Biochemist: What surface does this nanobody cover on its target, a YbaB/EbfC family DNA-binding protein from Nonomuraea?

The target is: MRPSAELQELYDRLAAQAEQTAATLRSARTRLATIRGTGSEELAEATSDAHLRIVGLTLNPRAMRLGPQELARQIVQAVQAAQRDAERQAARVMEEVEARTASTSPPLDAGFVRERIDQLIDELDR

The starting nanobody is: QVQLAESGGGLVQPGGSLRLSCSASGGNIFRYDMGWYRQAPGKQRELVASIKSIFSKKTNYADSVKGRFTISRDNVEKRVYLEMNNLKPEDTAVYYCNASRKGVQYWGQGTQVTVSS

Structural biologist: A mostly helical surface. Numbering sequentially along each chain, binder Phe55 in CDR2 meets the target's hydrophobic Leu32, Ala90, Met94 and Ile121. CDR1 and CDR3 reach target aspartates, while the framework lies against target Arg84. All structures and binding effects here come from prediction, not from experiment.

Biochemist: What does Arg31→Tyr/Arg101→Asn do to the nanobody?

Structural biologist: It is predicted to bind worse than the starting design, our baseline. The mutations remove salt bridges from CDR1 to target Asp125 and from CDR3 to Asp122, and no reliable pose emerges.

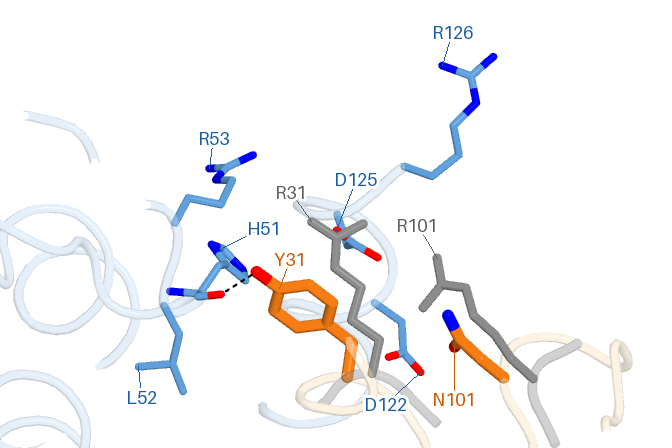
Arg31→Tyr/Arg101→Asn near target Asp122 and Asp125, with old side chains gray, new ones orange and target residues blue. In every panel, a dashed line is a polar contact in that particular model; the text counts only contacts that most of the models share.

Biochemist: And Phe30→Asn/Lys102→Ala?

Structural biologist: Predicted binding is about the same, so the baseline stays. In CDR1, Asn30 trades ring packing on target His51 for a hydrogen bond to its backbone and contact with target Leu52. That may offset losing the CDR3 lysine's salt bridge to Asp122.

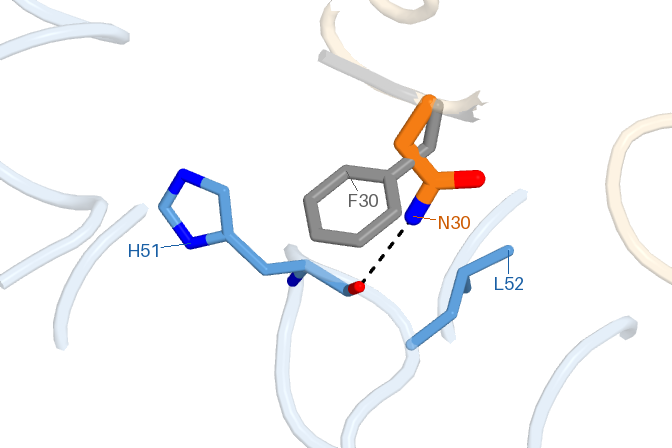
Phe30→Asn beside target His51 and Leu52.

Biochemist: What about Arg31→Met/Ile54→Met/Phe55→Leu/Ser56→Gly?

Structural biologist: This variant is expected to be a weaker binder. It gives up the charge paired with target Asp125 and the ring on the hydrophobic patch. Its placement is uncertain, so the new contacts are unknown.

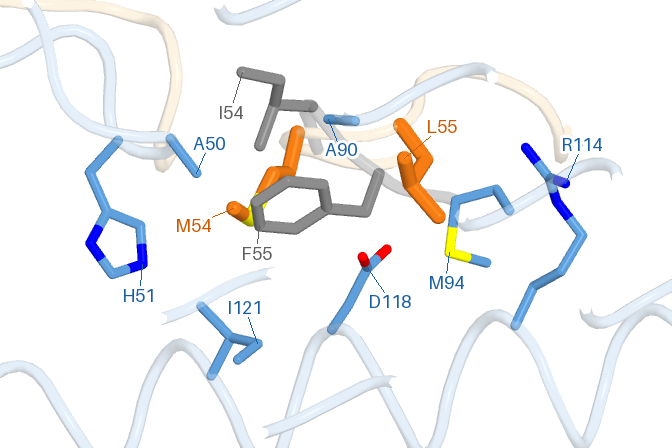
Phe55→Leu/Ile54→Met laid onto the earlier pose, near target Ala90, Met94 and Ile121.

Biochemist: How does Lys52→Tyr/Lys102→Tyr fare?

Structural biologist: It is predicted to bind worse, with no dependable pose. Binder Lys52 in CDR2 has no steady contact to lose. Lys102 pairs with target Asp122, but the alanine variant tolerates losing that bridge, so the contacts leave this unexplained.

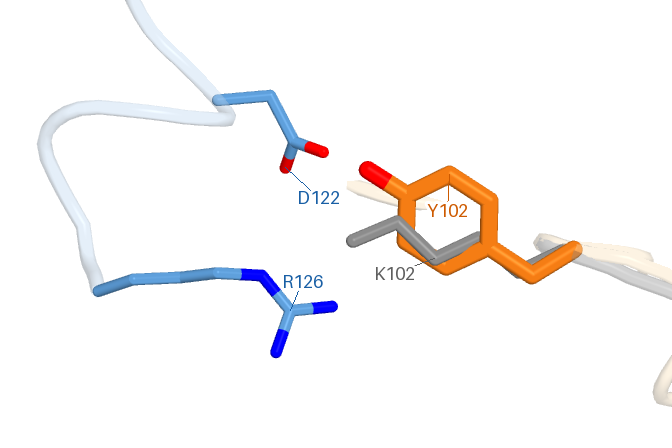
Lys102→Tyr laid onto the earlier pose, near target Asp122 and Arg126.

Biochemist: And Phe30→Val/Lys52→Leu/Ile54→Phe/Phe55→Tyr?

Structural biologist: This is expected to be a far stronger binder, and it becomes the baseline. The pose shifts. Where Ile54 rests on target Glu87, Phe54 reaches Leu32, His51, Met94, Ile121 and Leu124. Binder Tyr55 lies against target Glu87, Ala90, Ala91 and Met94, and hydrogen-bonds to the Ala50 backbone. Two rings plausibly cover this largely nonpolar patch better than one.

Binder Val30 now touches target Leu52, and the binder's own Leu52 meets target Arg114, perhaps an easier neighbor for leucine than for positively charged lysine. Arg114 also gains a salt bridge from binder Asp33 and a hydrogen bond from Ser53, while binder Ser56 bonds to target Glu98. No single mutation can take the credit.

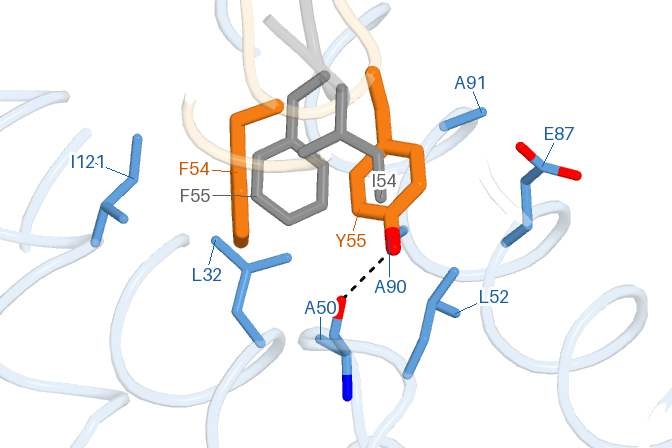
Ile54→Phe/Phe55→Tyr near target Leu32, Ala50 and Ile121, with the old binder laid onto the new pose.

Biochemist: From there, what does Arg31→Lys/Ser56→Pro do?

Structural biologist: The variant is predicted to bind worse. Lys31 keeps the bridge to target Asp125, but Pro56 drops the hydrogen bond to Glu98. Binder Tyr55 also loses its bond to target Ala50, suggesting that proline distorts CDR2.

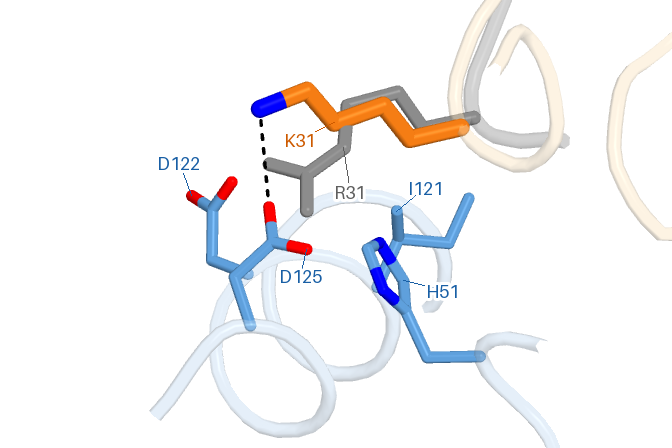
Arg31→Lys near target Ile121 and Asp125.

Biochemist: And Val30→Trp/Tyr55→Thr/Lys57→Gly/Arg101→Ile?

Structural biologist: A far weaker binder is expected, and its position is unresolved. Besides the Tyr55 ring, it sacrifices Arg101, which in the baseline forms salt bridges with target Asp118 and Asp122 and leans on Ile121.

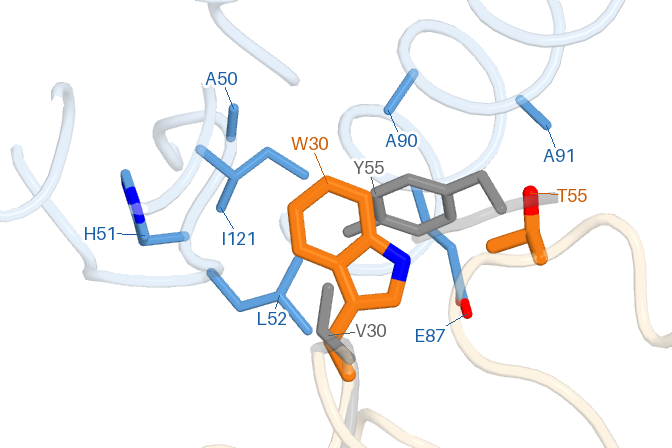
Tyr55→Thr/Val30→Trp near target Ala50, Leu52 and Ala90.

Biochemist: What about Arg31→Lys/Ser53→Tyr/Phe54→Val/Tyr55→Ile?

Structural biologist: It is predicted to bind far worse, without a convincing pose. Both rings on the patch become smaller, branched side chains that probably cover it poorly, and isoleucine has no hydroxyl to offer target Ala50.

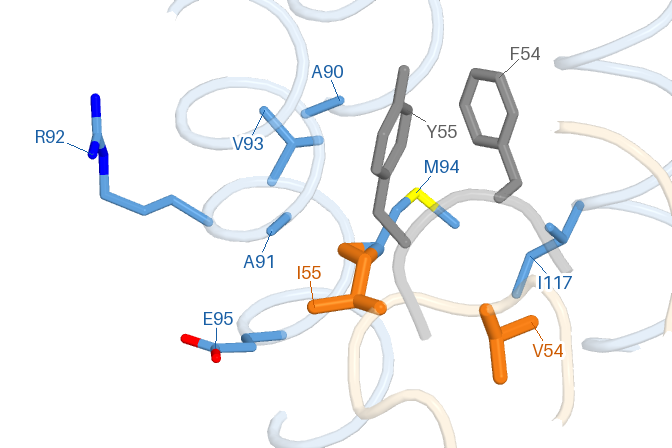
Tyr55→Ile/Phe54→Val near target Ala90, Ala91 and Met94.

Biochemist: How about Met34→Leu/Leu52→Gly/Ser53→Gly/Tyr55→Phe?

Structural biologist: That is expected to be a weaker binder. The glycines only graze target Arg114, and Phe55 loses the Ala50 hydrogen bond and Met94 contact, so CDR2 seems less well anchored. Binder position 34 makes no lasting contact either way.

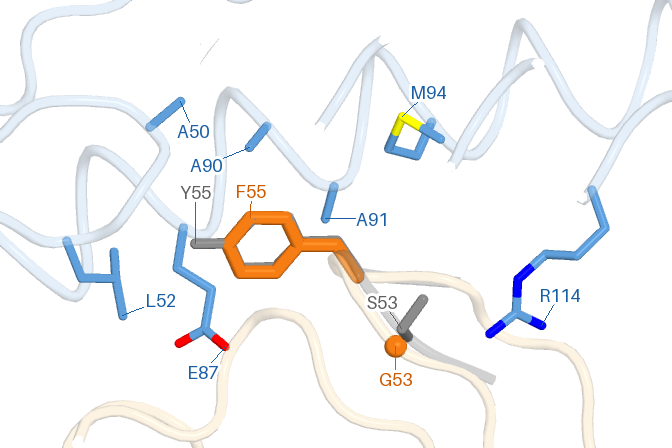
Tyr55→Phe/Ser53→Gly near target Ala50, Met94 and Arg114.

Biochemist: And Phe54→Ile/Arg101→Gln?

Structural biologist: It is predicted to bind far worse. Ile54 touches target Glu87 instead of the hydrophobic patch, and neutral Gln101 merely brushes Asp122, forfeiting both salt bridges. Either loss could matter.

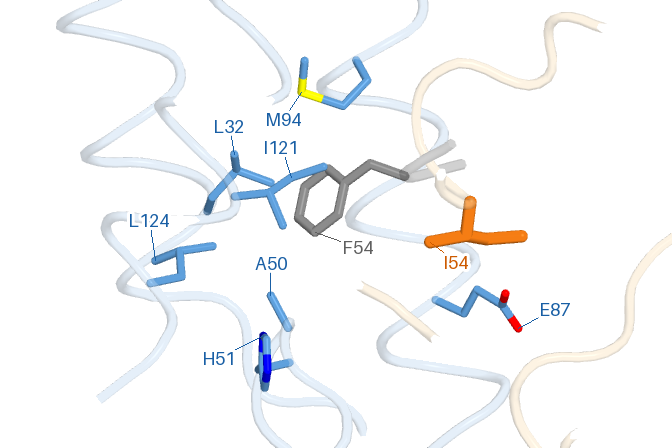
Phe54→Ile near target Leu32, Glu87 and Met94.

Biochemist: What happens with Phe54→Ile/Tyr55→Phe?

Structural biologist: A far weaker binder is expected here too, even with Arg101 retained. Ile54 again sits on target Glu87, Phe55 keeps only Met94, and CDR2 loses hydrogen bonds to Ala50, Glu98 and Arg114. Hydrophobicity alone seems insufficient at these positions.

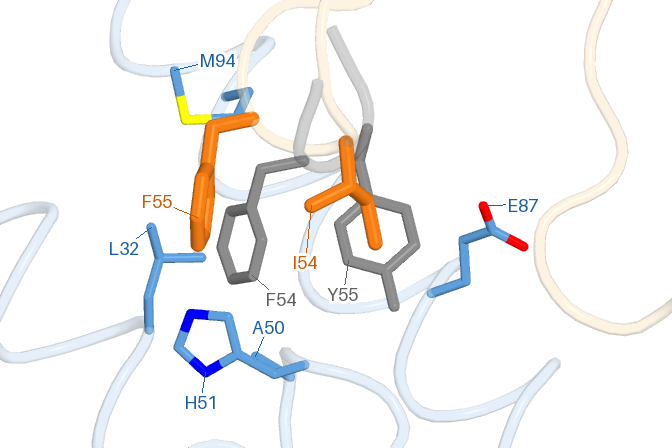
Phe54→Ile/Tyr55→Phe near target Ala50, Glu87 and Met94, with the old binder laid onto the new pose.

Biochemist: And Ser53→Thr/Phe54→His/Lys57→Leu/Arg101→Leu?

Structural biologist: This variant is predicted to bind far worse. His54 leaves the patch for target Glu87 and the Ala50 backbone, perhaps because its ring is too polar. Neither leucine holds a contact, so position 57's backbone bond to target Glu98 goes, along with the arginine's salt bridges.

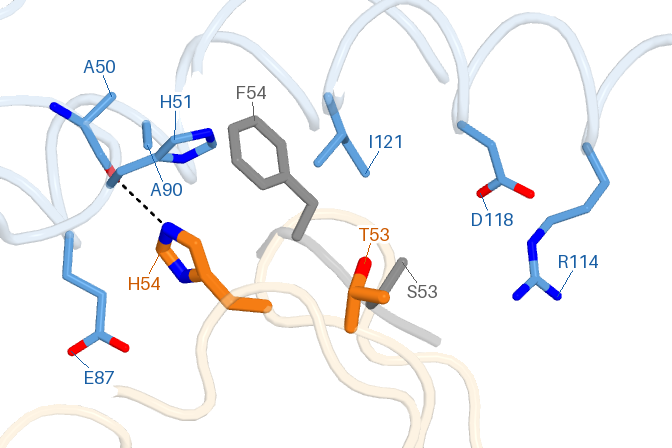
Phe54→His/Ser53→Thr near target Ala50, Glu87 and Ile121.

Biochemist: What about Leu52→Met/Phe54→Lys?

Structural biologist: It is expected to be a far weaker binder. The pose shifts, with Lys54 bonding to target His51 and lying against Asp118 and Asp122, consistent with a charge avoiding nonpolar surface. Binder Met52 moves to target Glu115, and Asp33 and Ser53 let go of target Arg114.

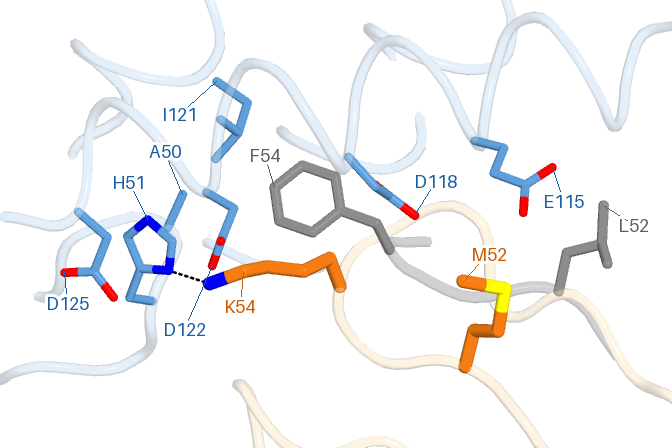
Phe54→Lys/Leu52→Met near target His51, Glu115 and Asp118.

Biochemist: And Val30→Glu/Asp33→Gly/Ser53→Gly/Arg101→Thr?

Structural biologist: It is predicted to bind far worse and cannot be placed reliably. Target Arg114 loses two polar partners, Asp118 and Asp122 lose their arginine, and a charge replaces the valine beside target Leu52.

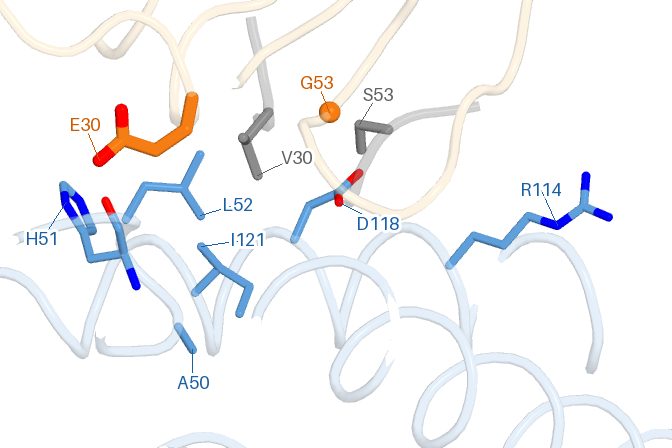
Val30→Glu/Ser53→Gly near target Leu52 and Arg114.

Biochemist: How does Arg31→Ile/Ser53→Gly fare?

Structural biologist: It is predicted to bind better, and both mutations join the baseline. Ile31 exchanges the salt bridge with target Asp125 for packing against Ile121, while Gly53 gives up the hydrogen bond to Arg114. Added nonpolar contact may outweigh those losses, though neither mutation appears alone.

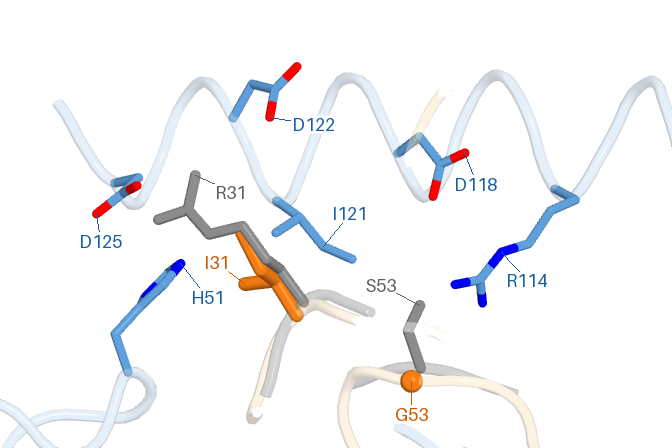
Arg31→Ile/Ser53→Gly near target Arg114, Ile121 and Asp125.

Biochemist: And Arg101→Trp/Lys102→Tyr?

Structural biologist: That is expected to be a far weaker binder. Both rings contact target Asp118 and Asp122, and Tyr102 bonds to the target backbone, but CDR3's salt bridges disappear. This acidic stretch apparently prefers positive charge to aromatic bulk.

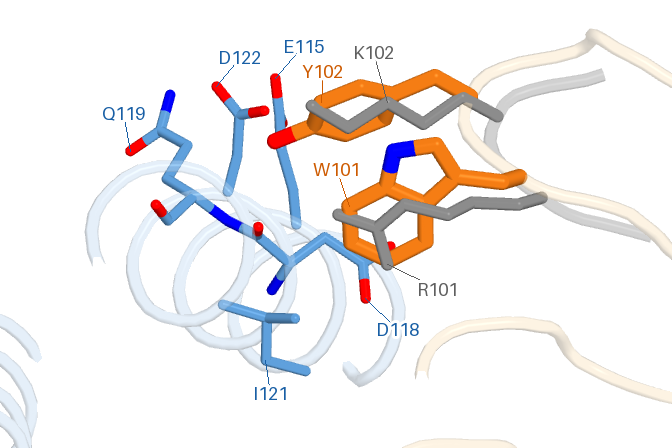
Arg101→Trp/Lys102→Tyr near target Asp118, Gln119 and Asp122.

Biochemist: What about Val30→Tyr/Phe54→Val/Lys58→His/Lys102→Arg?

Structural biologist: It is predicted to bind far worse. Val54 reaches only target Ile117 and Ile121, abandoning Leu32, His51 and Met94, and His58 largely loses the lysine's contact with Glu98. New bonds from Tyr30 to target His51 and from Arg102 to target Glu115 apparently cannot compensate.

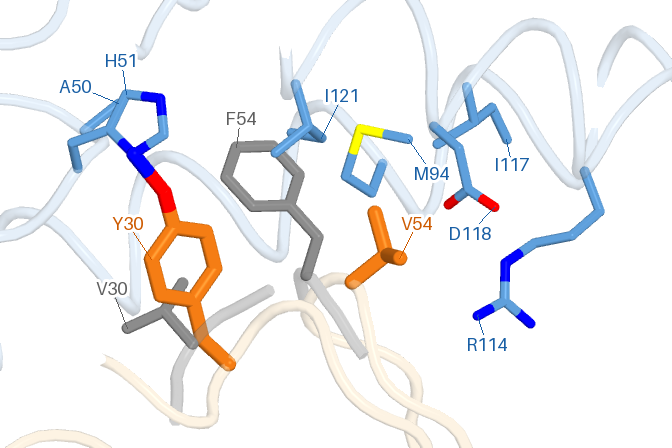
Phe54→Val/Val30→Tyr near target His51, Met94 and Ile117.

Biochemist: And Ser56→Gly/Arg101→Glu?

Structural biologist: A weaker binder is expected. Gly56 loses the hydrogen bond to target Glu98, and Glu101 replaces two salt bridges with a probably repulsive negative charge beside target Asp122.

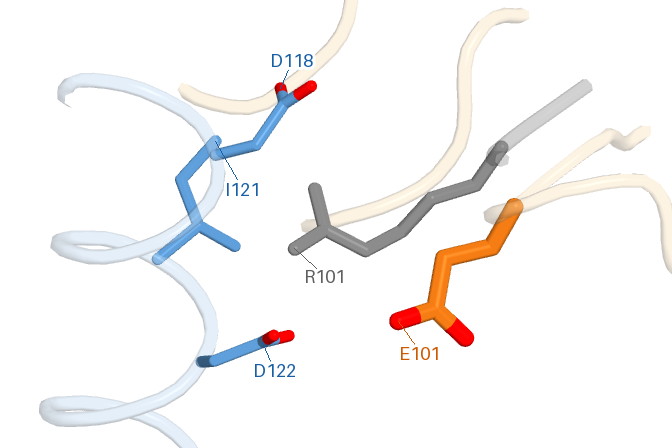
Arg101→Glu near target Asp118, Ile121 and Asp122.

Biochemist: Which design comes out best?

Structural biologist: The one carrying Phe30→Val/Arg31→Ile/Lys52→Leu/Ser53→Gly/Ile54→Phe/Phe55→Tyr. It is predicted to bind far better than the start, with a confidently modelled interface.

Its sequence is: QVQLAESGGGLVQPGGSLRLSCSASGGNIVIYDMGWYRQAPGKQRELVASILGFYSKKTNYADSVKGRFTISRDNVEKRVYLEMNNLKPEDTAVYYCNASRKGVQYWGQGTQVTVSS

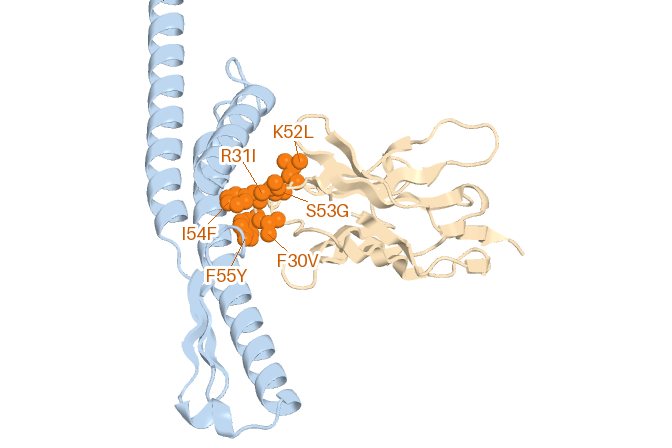
The final complex, with the target pale blue, the binder pale orange and side chains that differ from the start as orange spheres.

Biochemist: So what does this target want from a binder?

Structural biologist: The predictions favor two CDR2 rings: Phe54 on target Leu32, Met94 and Ile121, and Tyr55 bonded to the Ala50 backbone. They also favor positive charge in CDR3, especially Arg101 facing target Asp118 and Asp122, and aliphatic side chains at binder positions 30, 31 and 52. In support, binder Asp33 pairs with target Arg114, Ser56 with Glu98, and the unvaried framework Asp74 and Glu77 with Arg84.

Because the mutations come in groups, individual preferences remain inferences. Still, the predictions argue against smaller or polar residues at binder position 54, replacing Tyr55, proline at 56, and neutral or acidic side chains at 101.